# Shaping a nanobody against a Desulforhabdus amnigena peptidase

Target peptidase: MSTFWSRSIFATMQGTIWLYFTADVEHPVVELLESRLAGFFPCTVRLGEQIGLPKNAFVPSRGQYRASLVLQRLRELGPSGDFRLAIIGADLFEAGLNFVFGQADVLHRCAVISLKRLHMEYPGRPLTRGVFCHRVLTEAVHEIGHLAGLGHCPDPTCVMHFSNSLIDTDRKGPGFCKNCRSLFYKP

Starting nanobody: QVQLQESGGGLVQAGGSLRLSCAAAGRTFSILAMGWFRQAPGKEREFVGTMRLGLGTTYYADSVKGRFIISRDNAKNTVYLQMNSLKPEDTAVYYCAAADVSSRLNNEPNYWGQGTQVTVSS

In silico complex, binder last:
């Protein structure tokens, strides 16, 4: 267990998680996150206003938004003491990666996830509503886990495992492993 | 990918105070925690204190509790170490350290500053 940051994570993760959606996000996703995220964190979950994405974050040659620039704008939303999660329909990338499912700005208590690649299929894994919702919840919990102070976990069945592909996301699901769960231990 | 720059070290009399700064640059969005270590001549580097950036919680080594306070300036990506009631045994090089999302669930920071000297005269 890391002495650097390991002992007080649950004692202070309280308050509100504000959810922000772009116009292209369907209502069942809004309902899913509004109802389910409070089960993973000792926080109230509330809906913020609909958002647009900053034009300067879009890279036309990639057809993607740079996550760090999206986050830069997101940190200006809502109360600075609360947590903010944006859910967007557009595709995301960050330097050195072809894409990301999401990204967190821990200092400014904001994160973003993209639904774009969560709709994709691969052999042996047809898309169903259940599969899609499971993926959305998984990525949301992952990014908020970073805001709570968790790094990436080497256990491929833990929500904090880094996903290189949808296979990784489907394998891990939204649950914390025993080790990461112990870091949420309320004093 | 993250660069840490300490400042504010110097010479101070016992009982005095000093404030160190650590400015983070580069890919700062992924930083989970920032903190301080120190190394006195002939001794191993020791933990001083840390702050989890998202939650704002702090944790200190017993030897500095009540005397040292970590704070932050979110607009500048800067963490401070306010050192009060300084003692000659606080003399050391003080290093800023950070852990980002790629850190494993252990206690090793993956970024370090170059250090700043603090000398407390008796």
């Amino acid at each position: 267990m890391s002495t650097f940051w390991s002992r007080s994570i649950f004692a202070t993760m309280q308050g509100t998680i504000w959810l922000y959606f772009t116009a292209d996000v369907e209502h069942p996703v809004v309902e899913l996150l509004e109802s389910r995220l409070a089960g993973f964190f000792p926080c109230t979950v509330r809906l913020g206003e609909q958002i647009g994405l900053p034009k300067n974050a879009f890279v036309p040659s990639r057809g993607q938004y740079r996550a760090s620039l999206v986050l830069q704008r997101l940190r200006e939303l809502g109360p600075s003491g609360d947590f903010r999660l944006a859910i967007i329909g557009a595709d995301l990338f960050e330097a050195g990666l072809n894409f990301v499912f999401g990204q967190a700005d821990v200092l400014h208590r904001c994160a973003v996830i993209s639904l774009k690649r969560l709709h994709m299929e691969y052999p042996g894994r047809p898309l169903t509503r259940g599969v899609f919702c499971h993926r959305v919840l998984t990525e949301a919990v992952h990014e908020i886990g970073h805001l709570a102070g968790l790094g990436h976990c080497p256990d491929p069945t833990c929500v904090m495992h880094f996903s290189n592909s949808l296979i990784d996301t489907d394998r891990k699901g939204p649950g914390f492993c025993k080790n990461c769960r112990s870091l949420f231990y309320k004093p | 990918q993250v660069q840490l720059q300490e400042s504010g070290g110097g010479l101070v009399q016992a009982g005095g105070s000093l404030r160190l700064s650590c400015a983070a640059a580069g890919r700062t969005f992924s930083i989970l925690a920032m903190g301080w270590f120190r190394q006195a001549p002939g001794k191993e580097r020791e933990f001083v204190g840390t702050m989890r950036l998202g939650l704002g919680t702090t944790y200190y080594a017993d030897s500095v509790k009540g005397r040292f306070i970590i704070s932050r300036d979110n607009a500048k990506n800067t963490v401070y170490l306010q050192m009060n009631s300084l003692k000659p045994e606080d003399t050391a090089v003080y290093y800023c350290a950070a852990a980002d999302v790629s850190s494993r669930l252990n206690n090793e920071p993956n970024y370090w500053g170059q250090g700043t000297q603090v000398t407390v005269s008796s």

Numbering is sequential along each chain, not by an antibody scheme. All structures and outcomes here come from models, and none has been checked at the bench.

The site includes the target's N-terminal stretch (T3 to M13), a strand and loop (Q103 to R109), and the region around H146 to P154. Mutated residues always belong to the nanobody, and their partners to the target. Each trial is compared with the working design, the best so far.

## CDR1 and CDR2

Trial 1 is F29→L + L53→I + L55→G. F29 rests on target S68, E94, Q103 and D105, L53 on L107, and L55 on a greasy patch of I9, M13, F83 and A148. The variant outperforms the start in silico and becomes the working design. L29 keeps S68, D105 and a backbone hydrogen bond to V106, I53 adds V106, and G55 abandons the patch. Better fit at 29 or 53 may outweigh that loss.

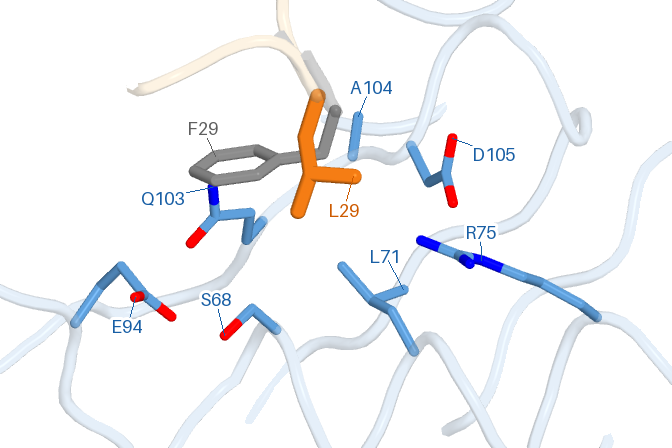
F29→L near target S68, Q103 and D105, with the old side chain gray, the new orange and target residues blue. In every panel, a dashed line is a polar contact in that particular model; a bond that most other predictions lack is treated as absent in the text.

Trial 2 is L32→I + T50→W + G55→L. L32 touches target V106 and G149, T50 touches W5 and S8, and G55 grazes R109. A weaker binder is expected. I32 meets G149 and L150, W50 meets F4 and W5, and L55 reaches M13, F83 and A148. The pose shifts and binder L29 loses its backbone bond, perhaps offsetting these gains.

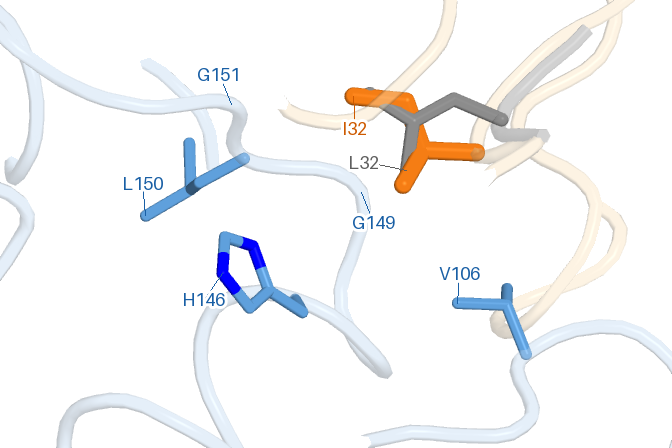
L32→I near target V106, G149 and L150.

Trial 3 is L32→I + T50→W + I53→L, the last replacing a contact with target V106 and L107. It underperforms badly in silico. The model cannot place the nanobody reliably, leaving no contacts to interpret.

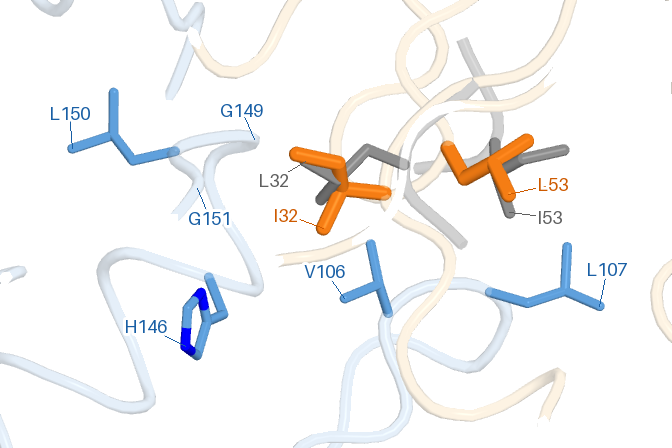
L32→I + I53→L near target V106, L107 and G149.

## CDR1, CDR3 and the surface around target W5

Trial 4 is R27→Q + L29→I + L105→I. R27 hydrogen-bonds to target A95's backbone, L29 lies against S68 and D105, and L105 brushes N179 and C180. Predicted binding is essentially unchanged, so the working design stays. Q27 loses the hydrogen bond, I29 keeps its backbone bond to V106, and I105 skims H152, suggesting some tolerance here.

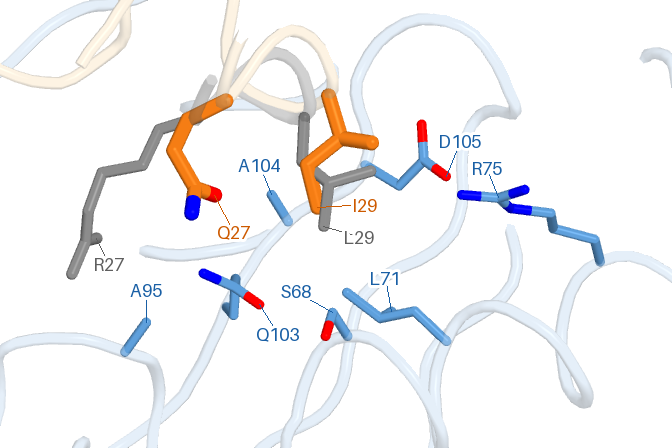
L29→I + R27→Q near target S68, A95 and D105.

Trial 5 is I31→L + A98→D + E108→G. I31 lightly touches target V106, A98 grazes W5, and E108 grazes M1 and W5. The variant is expected to bind much more weakly. Its placement is uncertain; such faint contacts explain little, but altered loop shape might.

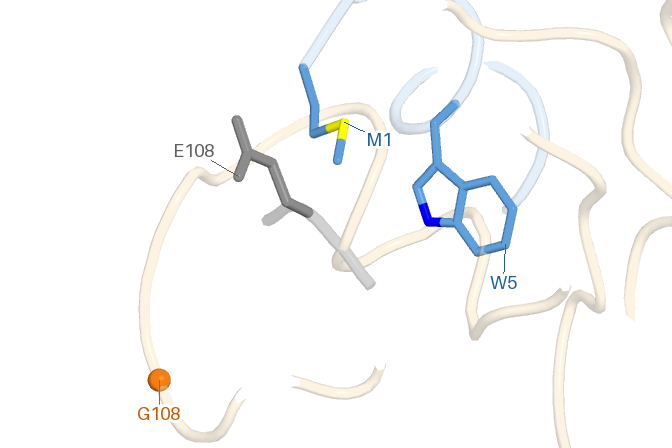
E108→G overlaid on the earlier pose, near target M1 and W5.

Trial 6 is L32→I + T50→W alone, at the contacts with target V106/G149 and W5/S8. In silico it falls far behind, with no dependable pose. Trial 3's failure therefore does not require I53→L. Trial 2 differs only by having L55, which apparently softens the damage, perhaps by anchoring CDR2.

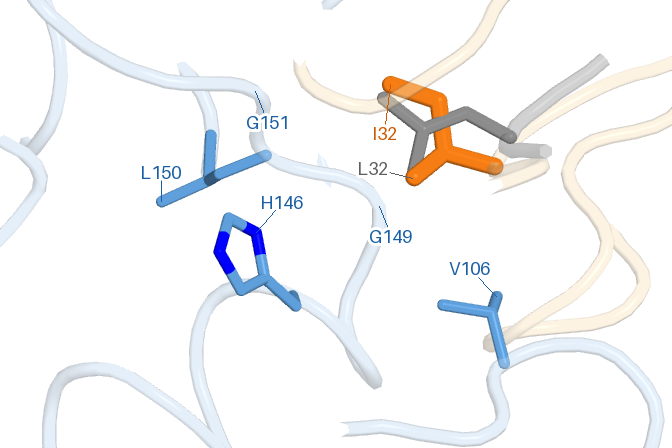
L32→I beside target V106, H146 and G149.

Trial 7 is S30→Y + G35→F + V101→T. S30 skims target Q103, A104 and V106, G35 skims W5, and V101 sits against H146 while bonding backbone to backbone with H152. A far weaker binder is expected. No trustworthy complex emerges; crowding by the aromatic rings or the added polarity at 101 could be responsible.

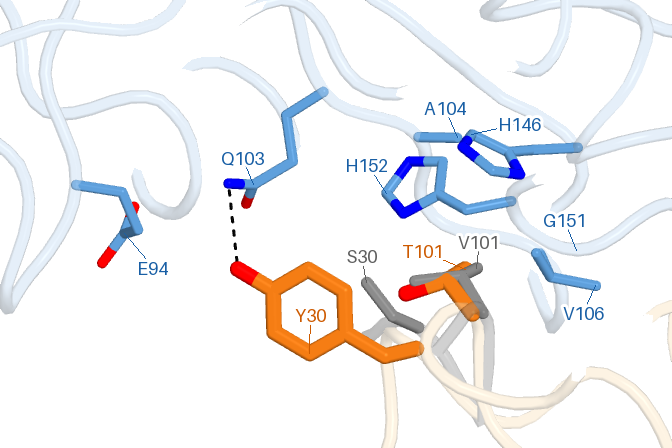
V101→T + S30→Y near target Q103, H146 and H152.

Trial 8 is A97→G + S102→G + R104→L. A97 and S102 lightly touch target W5 and H152, respectively, and R104 leans on P154. This underperforms by a wide margin in silico. Docking is again uncertain, possibly because the glycines loosen CDR3.

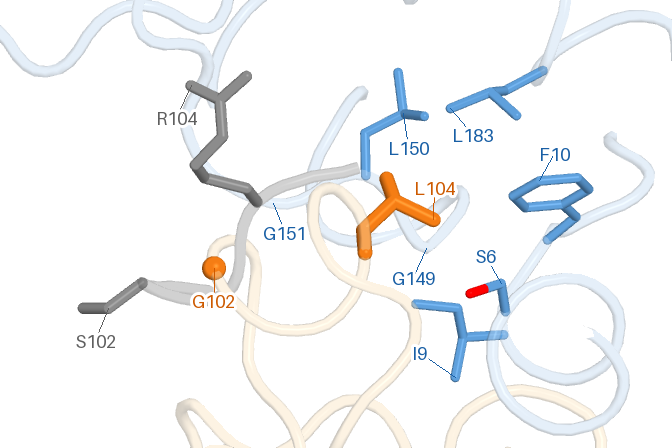
R104→L + S102→G overlaid on the earlier pose, near target I9, G149 and L183.

Trial 9 is L29→N + I53→V + A99→V. L29 contacts target S68 and D105, I53 spans V106 and L107, and A99 meets W5. Binding is expected to weaken. V99 keeps W5, but N29 loses S68 and V53 loses V106, so reduced nonpolar coverage is a plausible cause.

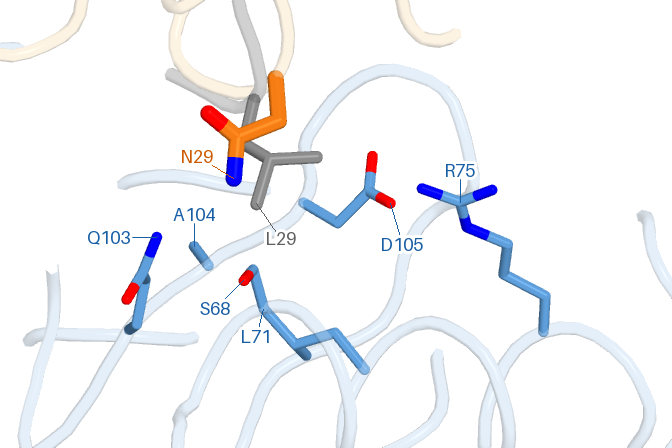
L29→N near target S68, Q103 and D105.

Trial 10 is S102→N + L105→F + N107→D. The old residues make only glancing contacts: S102 with target H152, L105 with N179 and C180, and N107 with W5 and S6. The variant ties in silico and is set aside. N102 hydrogen-bonds to H152, F105 covers N179, C180 and L183, and D107 remains peripheral. Several binder contacts with W5 give way to F4, perhaps cancelling any gain.

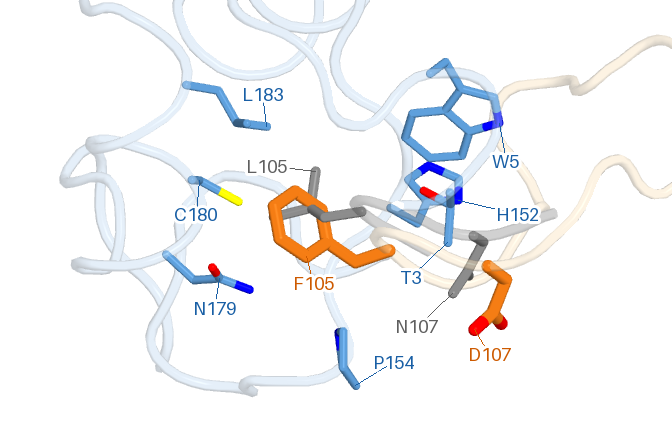
L105→F + N107→D near target W5, C180 and L183.

## The F83 patch and its surroundings

Trial 11 is T50→W + G55→F. T50 lies against target W5 and S8, while G55 hardly reaches R109. The pair is expected to give a stronger binder and joins the working design. W50 contacts W5, F55 meets T12, F83 and R109, and binder G54 regains a backbone hydrogen bond to R109. Covering nonpolar surface probably helps, though neither mutation is tested alone.

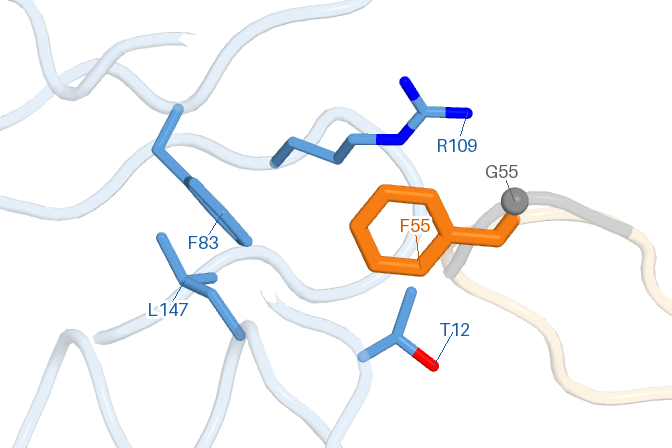
G55→F near target T12, F83 and R109.

Trial 12 is S30→Y + R104→N. S30 brushes target Q103, and R104 rests on P154. The variant underperforms in silico. Y30 contacts Q103, A104 and H146 and hydrogen-bonds to A104's backbone and E143. However, N104 has no lasting partner, binder F55 loses F83, and binder R52 loses its bonds to the S8 and F10 backbone. These losses may outweigh the tyrosine's additions.

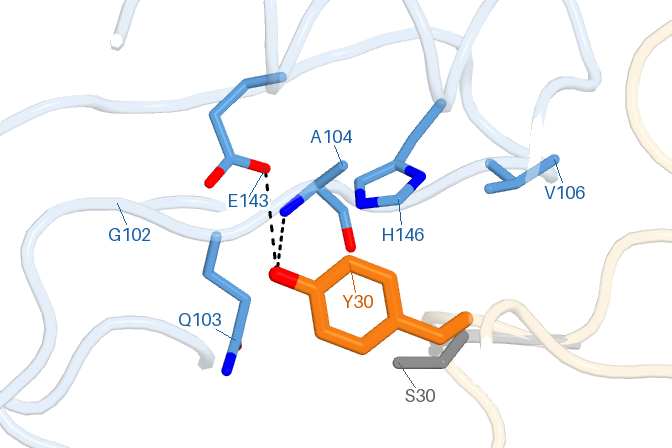
S30→Y near target A104, E143 and H146.

Trial 13 is L32→I + F55→L + N106→G. L32 touches target V106 and G149, F55 touches T12, F83 and R109, and N106 hydrogen-bonds to S8 and G149. The trio outperforms the working design in silico and is carried forward. In a shifted pose, I32 meets G149 and L150, and L55 covers M13, F83 and A148. G106 only grazes G149, whose backbone now bonds to binder R52.

This sequence differs from trial 2 only by N106→G, so glycine makes the difference in this background. It may free space for R52 or let CDR3 bend.

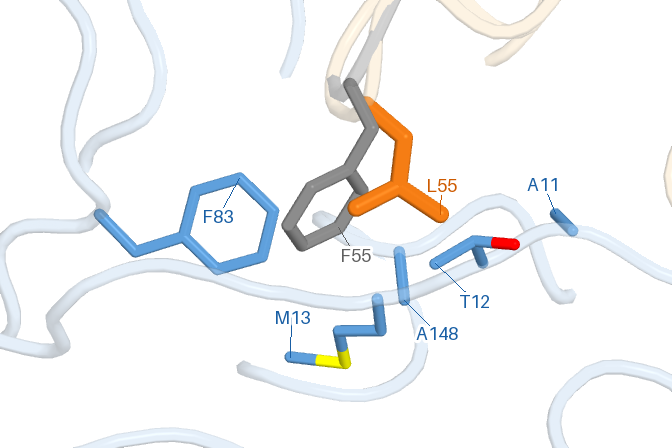
F55→L near target M13, F83 and A148, with the old binder overlaid on the new pose.

## The target's N-terminal stretch and G149 loop

Trial 14 is I53→Y + Y59→F + V101→I. I53 covers target V106 and L107, Y59 contacts W5 and I9 and hydrogen-bonds to the I9 and F10 backbone, and V101 meets H146 and H152. Much weaker binding is expected. Y53 and I101 keep their partners, but F59, lacking a hydroxyl, loses those bonds, and binder I32 leaves G149 and L150. Either loss could contribute.

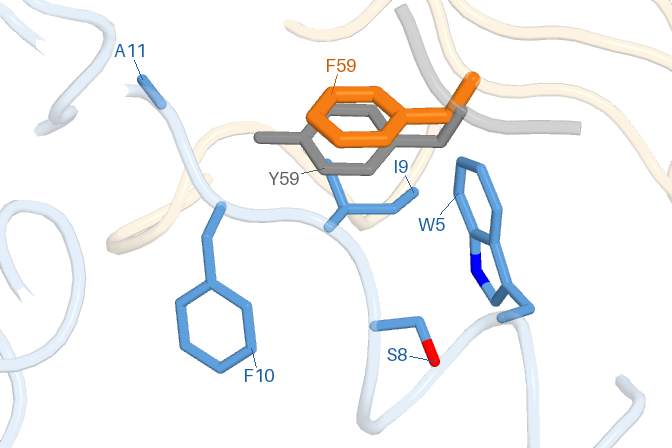
Y59→F near target W5, I9 and F10.

Trial 15 is R52→N + I53→N + L55→H. R52 bonds to the target backbone at I9 and G149, I53 covers V106 and L107, and L55 occupies the F83 patch. It underperforms severely in silico, without a credible pose. Asparagine probably lacks arginine's reach, and the more polar residues at 53 and 55 likely suit their greasy partners poorly.

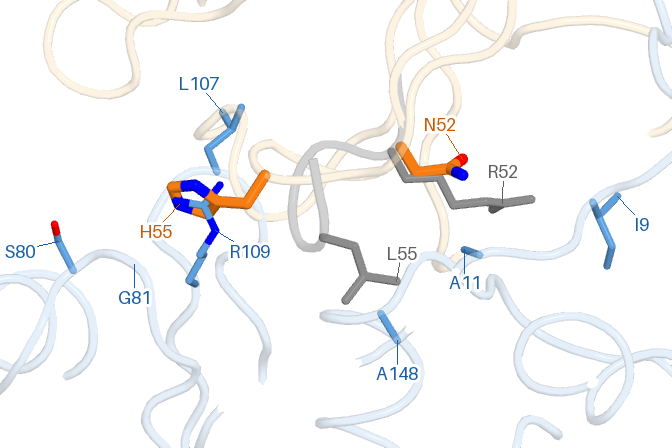
R52→N + L55→H overlaid on the earlier pose, near target I9, R109 and A148.

Trial 16 is S103→T + G106→F + N107→H. S103 shares a backbone bond with target G151, G106 skims G149, and N107 contacts F4 and W5, bonding to W5's backbone. The expected result is a far weaker binder. T103 loses its bond and H107 disengages. F106 meets L183 while binder R52 loses both L183 and G149, suggesting that the ring displaces the arginine.

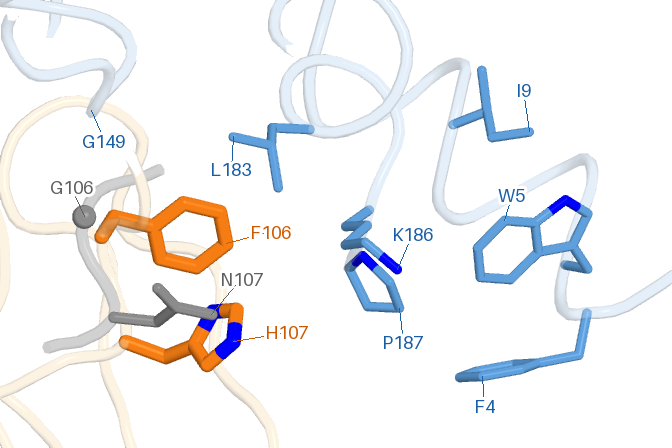
N107→H + G106→F near target W5, G149 and L183.

## The whole interface

The best design is trial 13's, carrying F29→L + L32→I + T50→W + L53→I + N106→G, with position 55 back at leucine. It far outperforms the start in silico, with a confidently modelled interface.

Final nanobody: QVQLQESGGGLVQAGGSLRLSCAAAGRTLSIIAMGWFRQAPGKEREFVGWMRIGLGTTYYADSVKGRFIISRDNAKNTVYLQMNSLKPEDTAVYYCAAADVSSRLGNEPNYWGQGTQVTVSS

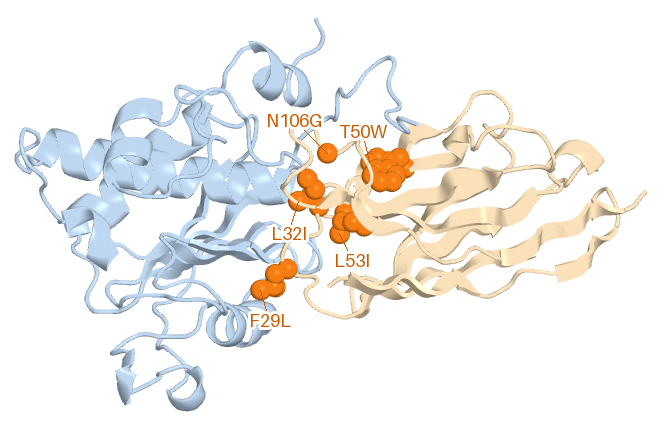
The final complex, with the target pale blue, the binder pale orange and side chains that differ from the start as orange spheres.

The predictions favor nonpolar coverage combined with hydrogen bonds to the target's backbone. Binder I53 covers target V106 and L107, L55 covers M13, F83 and A148, W50 meets W5, and V101 meets H146 and H152. Aliphatic side chains also suit binder positions 29 and 32, although I32 and W50 succeed together only alongside L55 and G106.

For hydrogen bonding, the favored arrangement has binder R52 reaching target I9 and G149, Y59's hydroxyl reaching I9 and F10, N107 reaching W5, and the CDR3 backbone pairing with G151 and H152. Although most evidence comes from combined mutations, the predictions argue against bulk at binder position 106, polar replacements at 29 and 53, shortening R52 or R104, and removing Y59's hydroxyl.